Engineer: The target is ribosome-binding factor A from the Terrabacteria group, with this sequence: MRWWRLKMPKSRNLSRNESLMLRHLSEIISYKVGDPSLGLATVSAVELTRDYSYAKVYISFLGDGDVEAKMEILNNASGFIRHELSQKMNIRKTPELRFIYDDTFERVAKLDELLKRTKK
The starting binder, a nanobody, is: QVQLVESGGGSVQAGGSLRLSCAASGRTDGIYFMAWFRQAPGKERENVAVIYADEPKTYYAESVKGRFTISRDNAKNTVYLQMNSLKPEDTAVYYCAAFAFPDESGSVARASWYWGQGTQVTVSS
Every structure and binding outcome discussed here is the output of a structure prediction model; none was measured in a lab.
Start with the double mutant Y52→D in CDR2 and F101→Y in CDR3, counting residues straight along the chain. Neither old residue has a reliably modelled contact. Does this change make a weaker binder?

Analyst: Yes, a weaker binder is predicted, so the parent sequence stays as it is. The model can't settle where D52 or Y101 sits either, so contacts don't explain the drop.

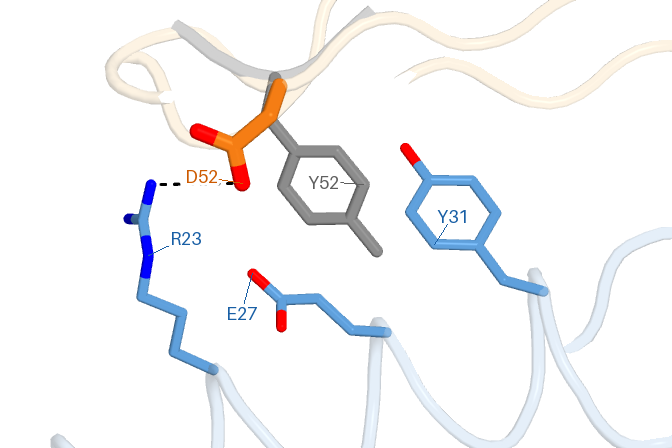
Close-up of Y52→D, with the old binder laid onto the new pose: old side chain gray, new one orange, and target residues R23, E27 and Y31 blue. Here and below, any dashes link polar atoms that lie close in one sampled model; only those that persist from model to model count as bonds in the text.

Engineer: Next is E55→H, also in CDR2. E55 has no dependable contact in the model. Does the mutant gain or lose affinity compared with the parent sequence?

Analyst: It gains affinity, by prediction, and becomes the new parent sequence. H55 now rests against the target's Y31. A likely reason is that histidine's ring suits a tyrosine neighbor better than glutamate's negative charge does.

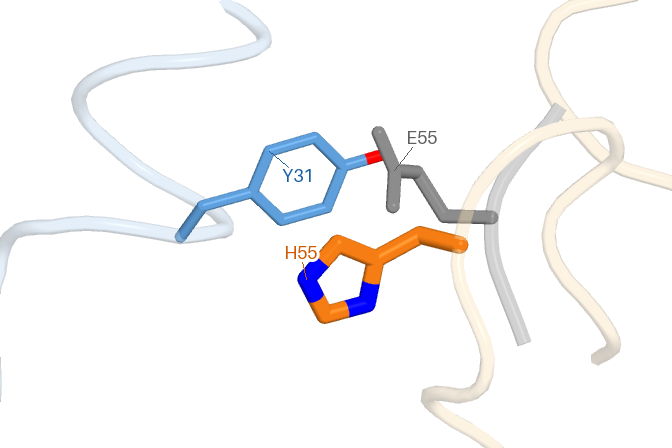
Close-up of E55→H beside target residue Y31.

Engineer: Now two CDR2 swaps together, Y52→V and Y59→G. In the parent, Y52 lies against S30 and Y31 of the target, and Y59 against L40. Is this a neutral change as far as binding goes?

Analyst: No, it's predicted to be strongly detrimental, and the parent sequence stands. Neither V52 nor G59 has a trustworthy position. The mutant gives up two large aromatic side chains, which probably hurts, but the pair can't tell us which loss matters more.

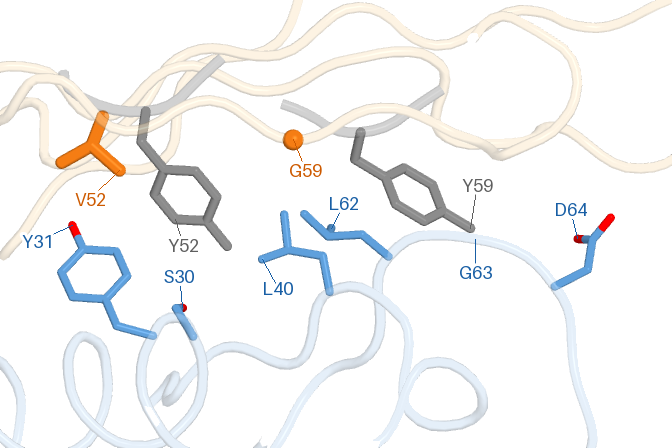
Close-up of Y52→V and Y59→G, with target residues S30, Y31, L40, L62, G63 and D64.

Engineer: Take H55→V in CDR2 with A109→G in CDR3. H55 touches Y31. A109 sits against E18, and its backbone hydrogen-bonds with the backbone of V46. Is binding preserved, improved or reduced?

Analyst: Reduced, according to the model, so both swaps are dropped. V55 still touches Y31, but G109 makes only faint contact around S19, L22, S44, A45 and V46. Elsewhere, the binder's W113 loses F105, and its D54 ends up near E27, negative beside negative. The weakened contact at 109 may contribute, though the two swaps can't be separated.

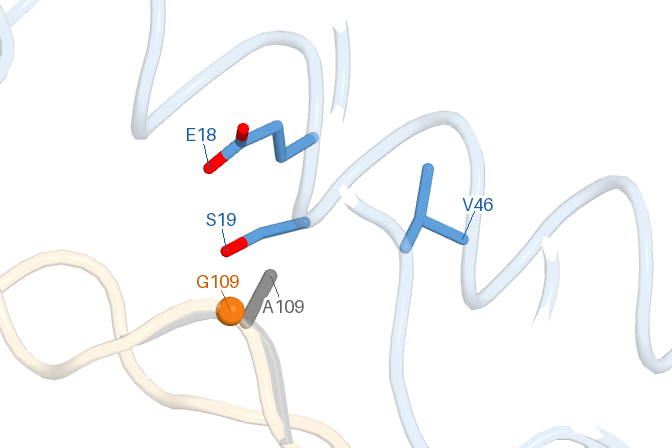
Close-up of A109→G, with target residues E18, S19 and V46.

Engineer: Then K57→Y in CDR2 plus F101→Q in CDR3. K57's side chain hydrogen-bonds to the backbone of S30, while F101 covers L22, R23 and S26. Is this mutant a weaker binder?

Analyst: Yes, a much weaker one is predicted, and the parent sequence is unchanged. Neither new residue is placed with confidence. The swaps remove a hydrogen-bonding lysine and a greasy aromatic ring, and either loss could be responsible.

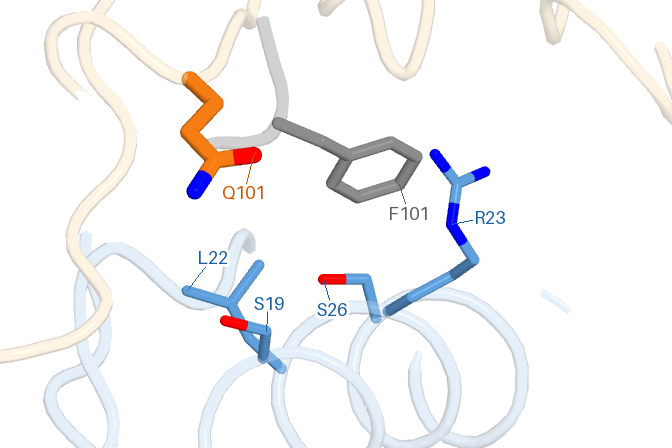
Close-up of F101→Q, with target residues S19, L22, R23 and S26.

Engineer: What about Y52→G with F101→K? Y52 lies on S30 and Y31, and F101 on L22, R23 and S26. Does affinity go up or down?

Analyst: It's predicted to go down, by a wide margin, so neither swap is kept. G52 and K101 both lack a reliable position. Two aromatic surfaces disappear at once, which probably costs contact with the helices, but the blame can't be divided.

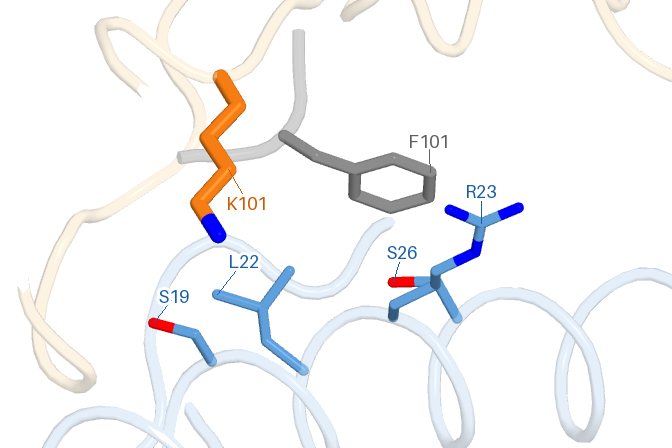
Close-up of F101→K, laid onto the earlier design's pose, with target residues S19, L22, R23 and S26.

Engineer: Next, Y32→W in CDR1 with V108→P in CDR3. Y32 touches S26 and hydrogen-bonds to that residue's backbone and to S30. V108 has no steady contact. Is this neutral for binding?

Analyst: No, it's beneficial, and the predicted gain is large. Both swaps go into the parent sequence. W32 lies against S26 and S30 and hydrogen-bonds with Y31, while P108 rests on E47. Other CDR3 residues pick up contacts too: E104 with R16, G106 through its backbone with S15, and S107 with E18. R110 loses A45. The wider set of contacts fits the gain, but which swap drives it is unresolved.

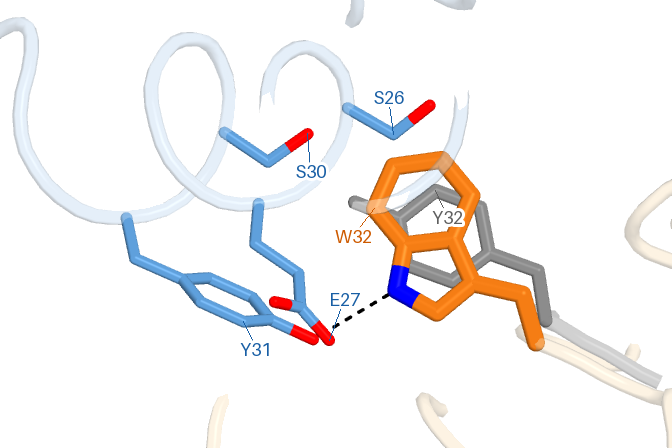
Close-up of Y32→W, with target residues S26, E27, S30 and Y31.

Engineer: Now P102→F and A111→Q, both in CDR3. P102 touches S19 and L22. A111 touches L22 and S44, and pairs backbone to backbone with S44. Is binding preserved, improved or reduced?

Analyst: Reduced, and sharply, in the prediction, so the parent sequence stays. The model no longer places either residue confidently. Both replacements are bulkier, so crowding is a plausible cause, but the pair doesn't show at which position.

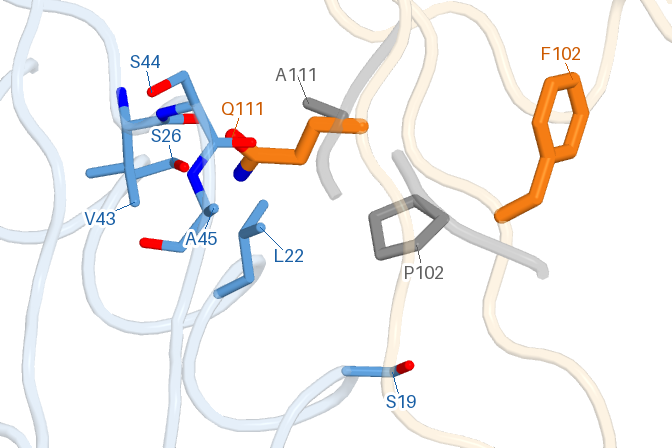
Close-up of P102→F and A111→Q, laid onto the earlier design's pose, with target residues S19, L22, S26, V43, S44 and A45.

Engineer: Try F101→Y with R110→K, again in CDR3. F101 covers L22, R23 and S26, and R110 only grazes L22, S44 and A45. Does that make a weaker binder?

Analyst: Yes, a far weaker binder is predicted, and neither swap is carried forward. Y101 keeps L22 and R23 but not S26, and K110 settles on A45. F99 gains V43 and S44, yet W32 loses S30 and its hydrogen bond with Y31, and G106 loses S15. Those losses point the right way, but they don't clearly account for so large a fall.

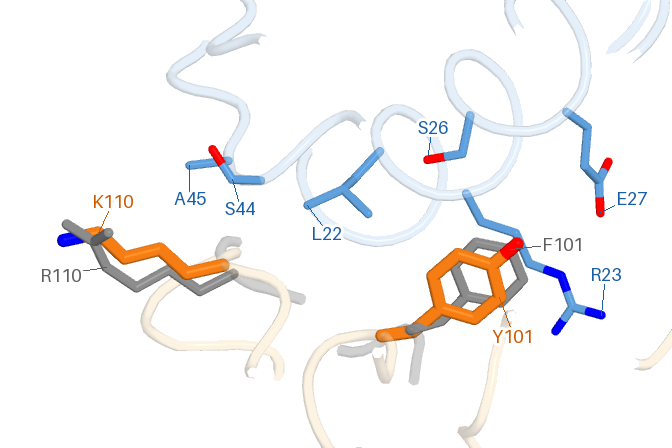
Close-up of F101→Y and R110→K, with target residues L22, R23, S26, E27, S44 and A45.

Engineer: Then P102→L with S107→Y. P102 touches S19 and L22, and S107 hydrogen-bonds with E18. Does the mutant gain or lose affinity?

Analyst: It loses a great deal, by prediction, and the parent sequence holds. L102 has no steady contact, and Y107 leans on K10 instead of bonding with E18. W32 gains E27 but loses S30 and its hydrogen bond with Y31. F99 gains V43 and S44, while E104 loses R16. Swapping a small polar serine for a bulky ring may be part of the cause, but P102→L came along with it.

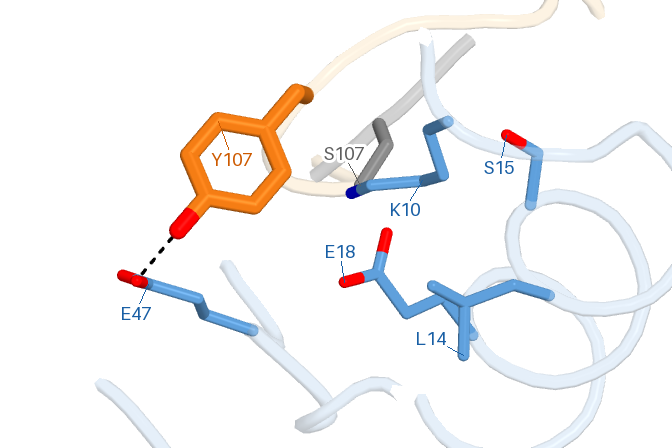
Close-up of S107→Y, with target residues K10, L14, S15, E18 and E47.

Engineer: Here is F101→L alone. F101 covers L22, R23 and S26. Is it a neutral change?

Analyst: Yes, roughly neutral in the prediction, so the parent sequence keeps F101. L101 holds L22 and R23 and gives up S26. Around it, W32 trades S30 and its hydrogen bond for contact with E27 and Y31, R110 gains a hydrogen bond with S44, and P102 loses S19. Leucine is still oily and fairly large, which probably lets it stand in for phenylalanine.

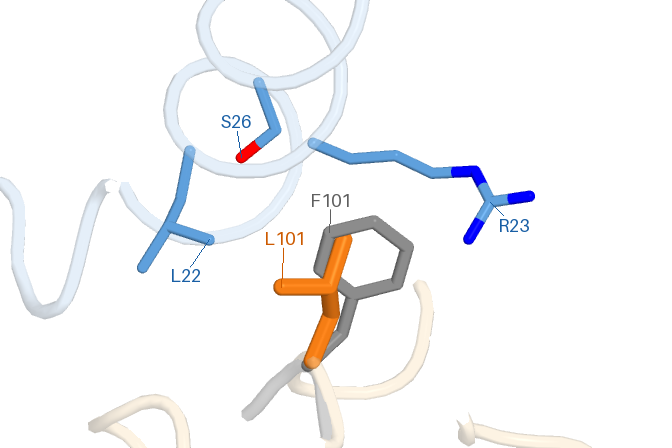
Close-up of F101→L, with target residues L22, R23 and S26.

Engineer: Next, W32→F in CDR1 with G106→I in CDR3. W32 touches S26 and S30 and hydrogen-bonds with Y31. G106 hydrogen-bonds to S15 through its backbone. What happens to binding?

Analyst: It's improved, the model predicts, and both swaps enter the parent sequence. F32 touches S26, E27, S30 and Y31. I106 loses the bond to S15 and has only slight contact with E18, while R110 gains A45. The broader contact at 32 is a plausible source of the gain, but the swaps weren't tested apart.

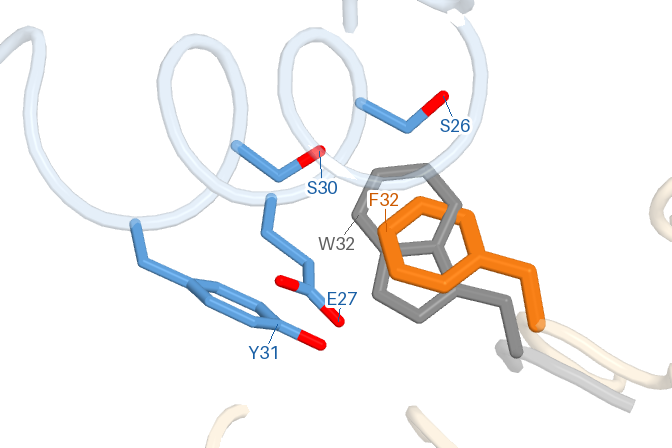
Close-up of W32→F, with target residues S26, E27, S30 and Y31.

Engineer: Y52→E comes by itself. Y52 lies against S30 and Y31. Is the mutant a weaker binder?

Analyst: Yes, much weaker by prediction, and Y52 stays in the parent sequence. E52 has no reliable position. With only one swap, the drop belongs to this position: a charged, nonaromatic side chain probably can't replace tyrosine's broad ring against Y31.

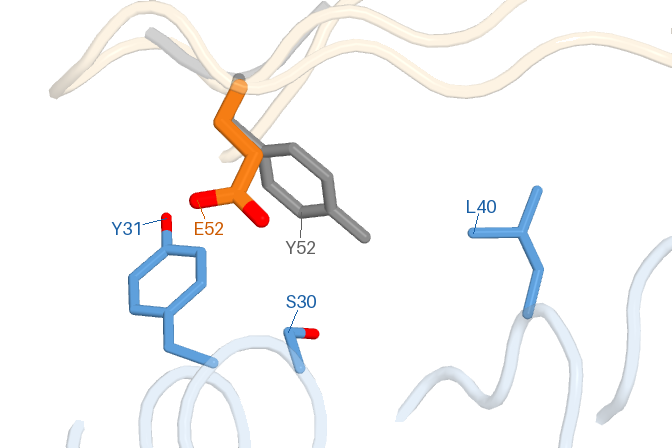
Close-up of Y52→E, laid onto the earlier design's pose, with target residues S30, Y31 and L40.

Engineer: Now Y59→F in CDR2 with P102→L in CDR3. Y59 touches L40, and P102 touches L22. Is affinity gained or lost?

Analyst: Neither; predicted affinity is about the same, and the parent sequence is kept. F59 still touches L40, while L102 has no steady contact. A109 picks up L22, and R110 loses A45. Contact with an oily leucine probably doesn't depend on tyrosine's hydroxyl.

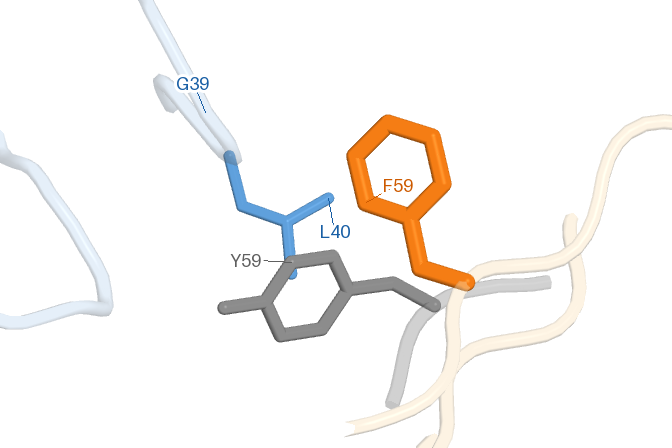
Close-up of Y59→F, with target residues G39 and L40.

Engineer: Take S107→H in CDR3 alone. S107 touches K10 and hydrogen-bonds with both K10 and E18. Is that swap neutral?

Analyst: No, it's predicted to be severely detrimental, so S107 remains. H107 can't be placed with confidence. Histidine is much larger than serine, so it may not fit where the small hydroxyl side chain did.

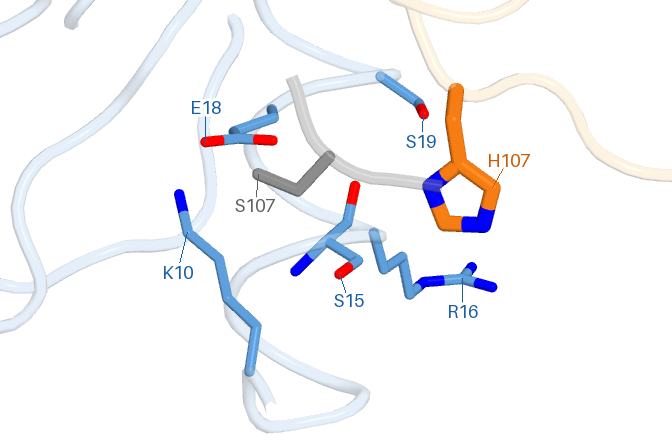
Close-up of S107→H, laid onto the earlier design's pose, with target residues K10, S15, R16, E18 and S19.

Engineer: Then F33→R in CDR1 with F101→P in CDR3. F33 lies against T42 and L62, and F101 against L22, R23 and S26. Is binding preserved, improved or reduced?

Analyst: Greatly reduced, in the model's estimate, and the parent sequence is unchanged. R33 touches T42, hydrogen-bonds with S30 and T42, and reaches the backbone of A41, but it loses L62. P101 has no steady contact. F32 shifts toward L22 and R23, away from S26, E27 and Y31, and D54 comes near the like-charged E27. The new hydrogen bonds apparently don't repay the lost aromatic contact, though the two swaps remain entangled.

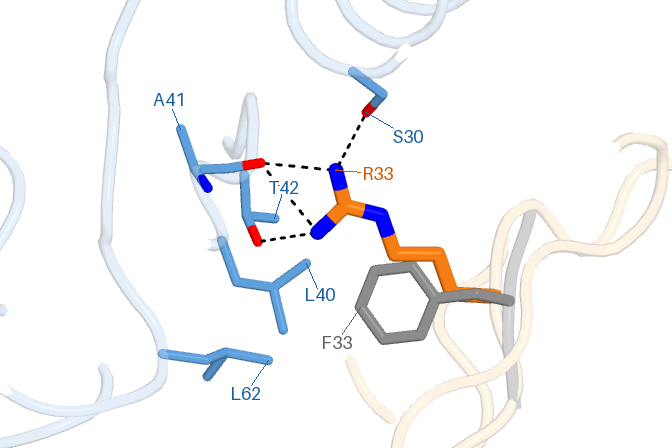
Close-up of F33→R, with target residues S30, L40, A41, T42 and L62.

Engineer: K57→F in CDR2 with F101→P is next. K57's side chain hydrogen-bonds to the backbone of S30, and F101 covers L22, R23 and S26. Is this a weaker binder?

Analyst: Yes, far weaker in the prediction, and neither swap is kept. Both new residues lack a dependable position. Phenylalanine can't make lysine's side-chain hydrogen bond, and proline offers less oily surface than phenylalanine, so either change could be at fault.

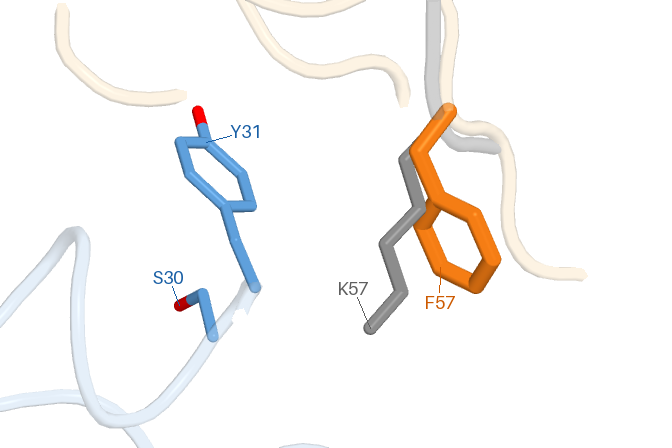
Close-up of K57→F, laid onto the earlier design's pose, with target residues S30 and Y31.

Engineer: Finally, F32→L in CDR1, alone. F32 touches S26, E27, S30 and Y31. Does it gain or lose affinity?

Analyst: It loses heavily, by prediction, so F32 stays. L32 has no reliable position. Leucine is oily but not aromatic, so the ring itself probably matters here.

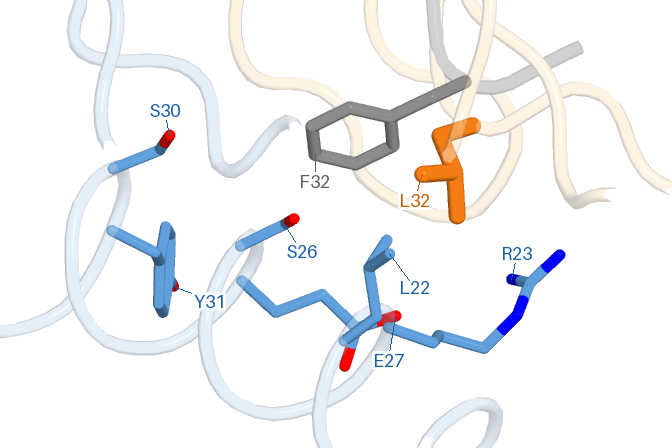
Close-up of F32→L, with target residues L22, R23, S26, E27, S30 and Y31.

Engineer: Which sequence is the best overall?

Analyst: The parent sequence since W32→F and G106→I went in. Relative to the start it carries Y32→F, E55→H, G106→I and V108→P, and it's predicted to bind far more strongly.
Final sequence: QVQLVESGGGSVQAGGSLRLSCAASGRTDGIFFMAWFRQAPGKERENVAVIYADHPKTYYAESVKGRFTISRDNAKNTVYLQMNSLKPEDTAVYYCAAFAFPDESISPARASWYWGQGTQVTVSS

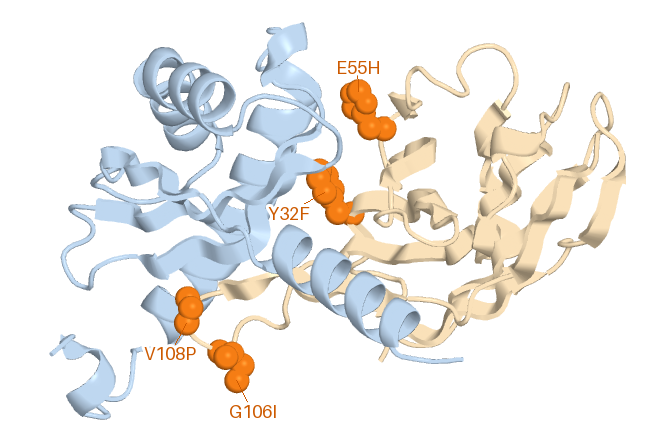
The whole final complex, target pale blue and binder pale orange, with the side chains that differ from the start as orange spheres.

Engineer: So what does this target want from a binder?

Analyst: The predictions favor aromatic side chains against the helix surface around S26, E27, S30 and Y31. F32 and Y52 carry much of it: leucine at 32 and glutamate at 52 each fail alone. H55 adds a ring on Y31, and K57 supplies a hydrogen bond to S30's backbone, though K57 was only ever replaced alongside F101.

Position 101 wants an oily side chain of good size over L22 and R23. Leucine matches phenylalanine, while glutamine, lysine, proline and tyrosine appear only in losing pairs, so their individual costs are uncertain. At 59, phenylalanine seems as good as tyrosine against L40.

Near K10 and E18, position 107 favors small, polar serine; histidine alone fails there. Along the target's strand, A109 and A111 pair through their backbones with V46 and S44, and the predictions lean toward leaving both as alanine, though each was tested only in a pair. F33 on T42 and L62 also looks worth keeping, with the same doubt.

Charges should be matched, as in the modelled salt bridges of E104 with R16, R45 with D112 and R110 with D102. What to avoid is acid at 52, bulk at 107, loss of the ring at 32, and probably extra negative charge near E27.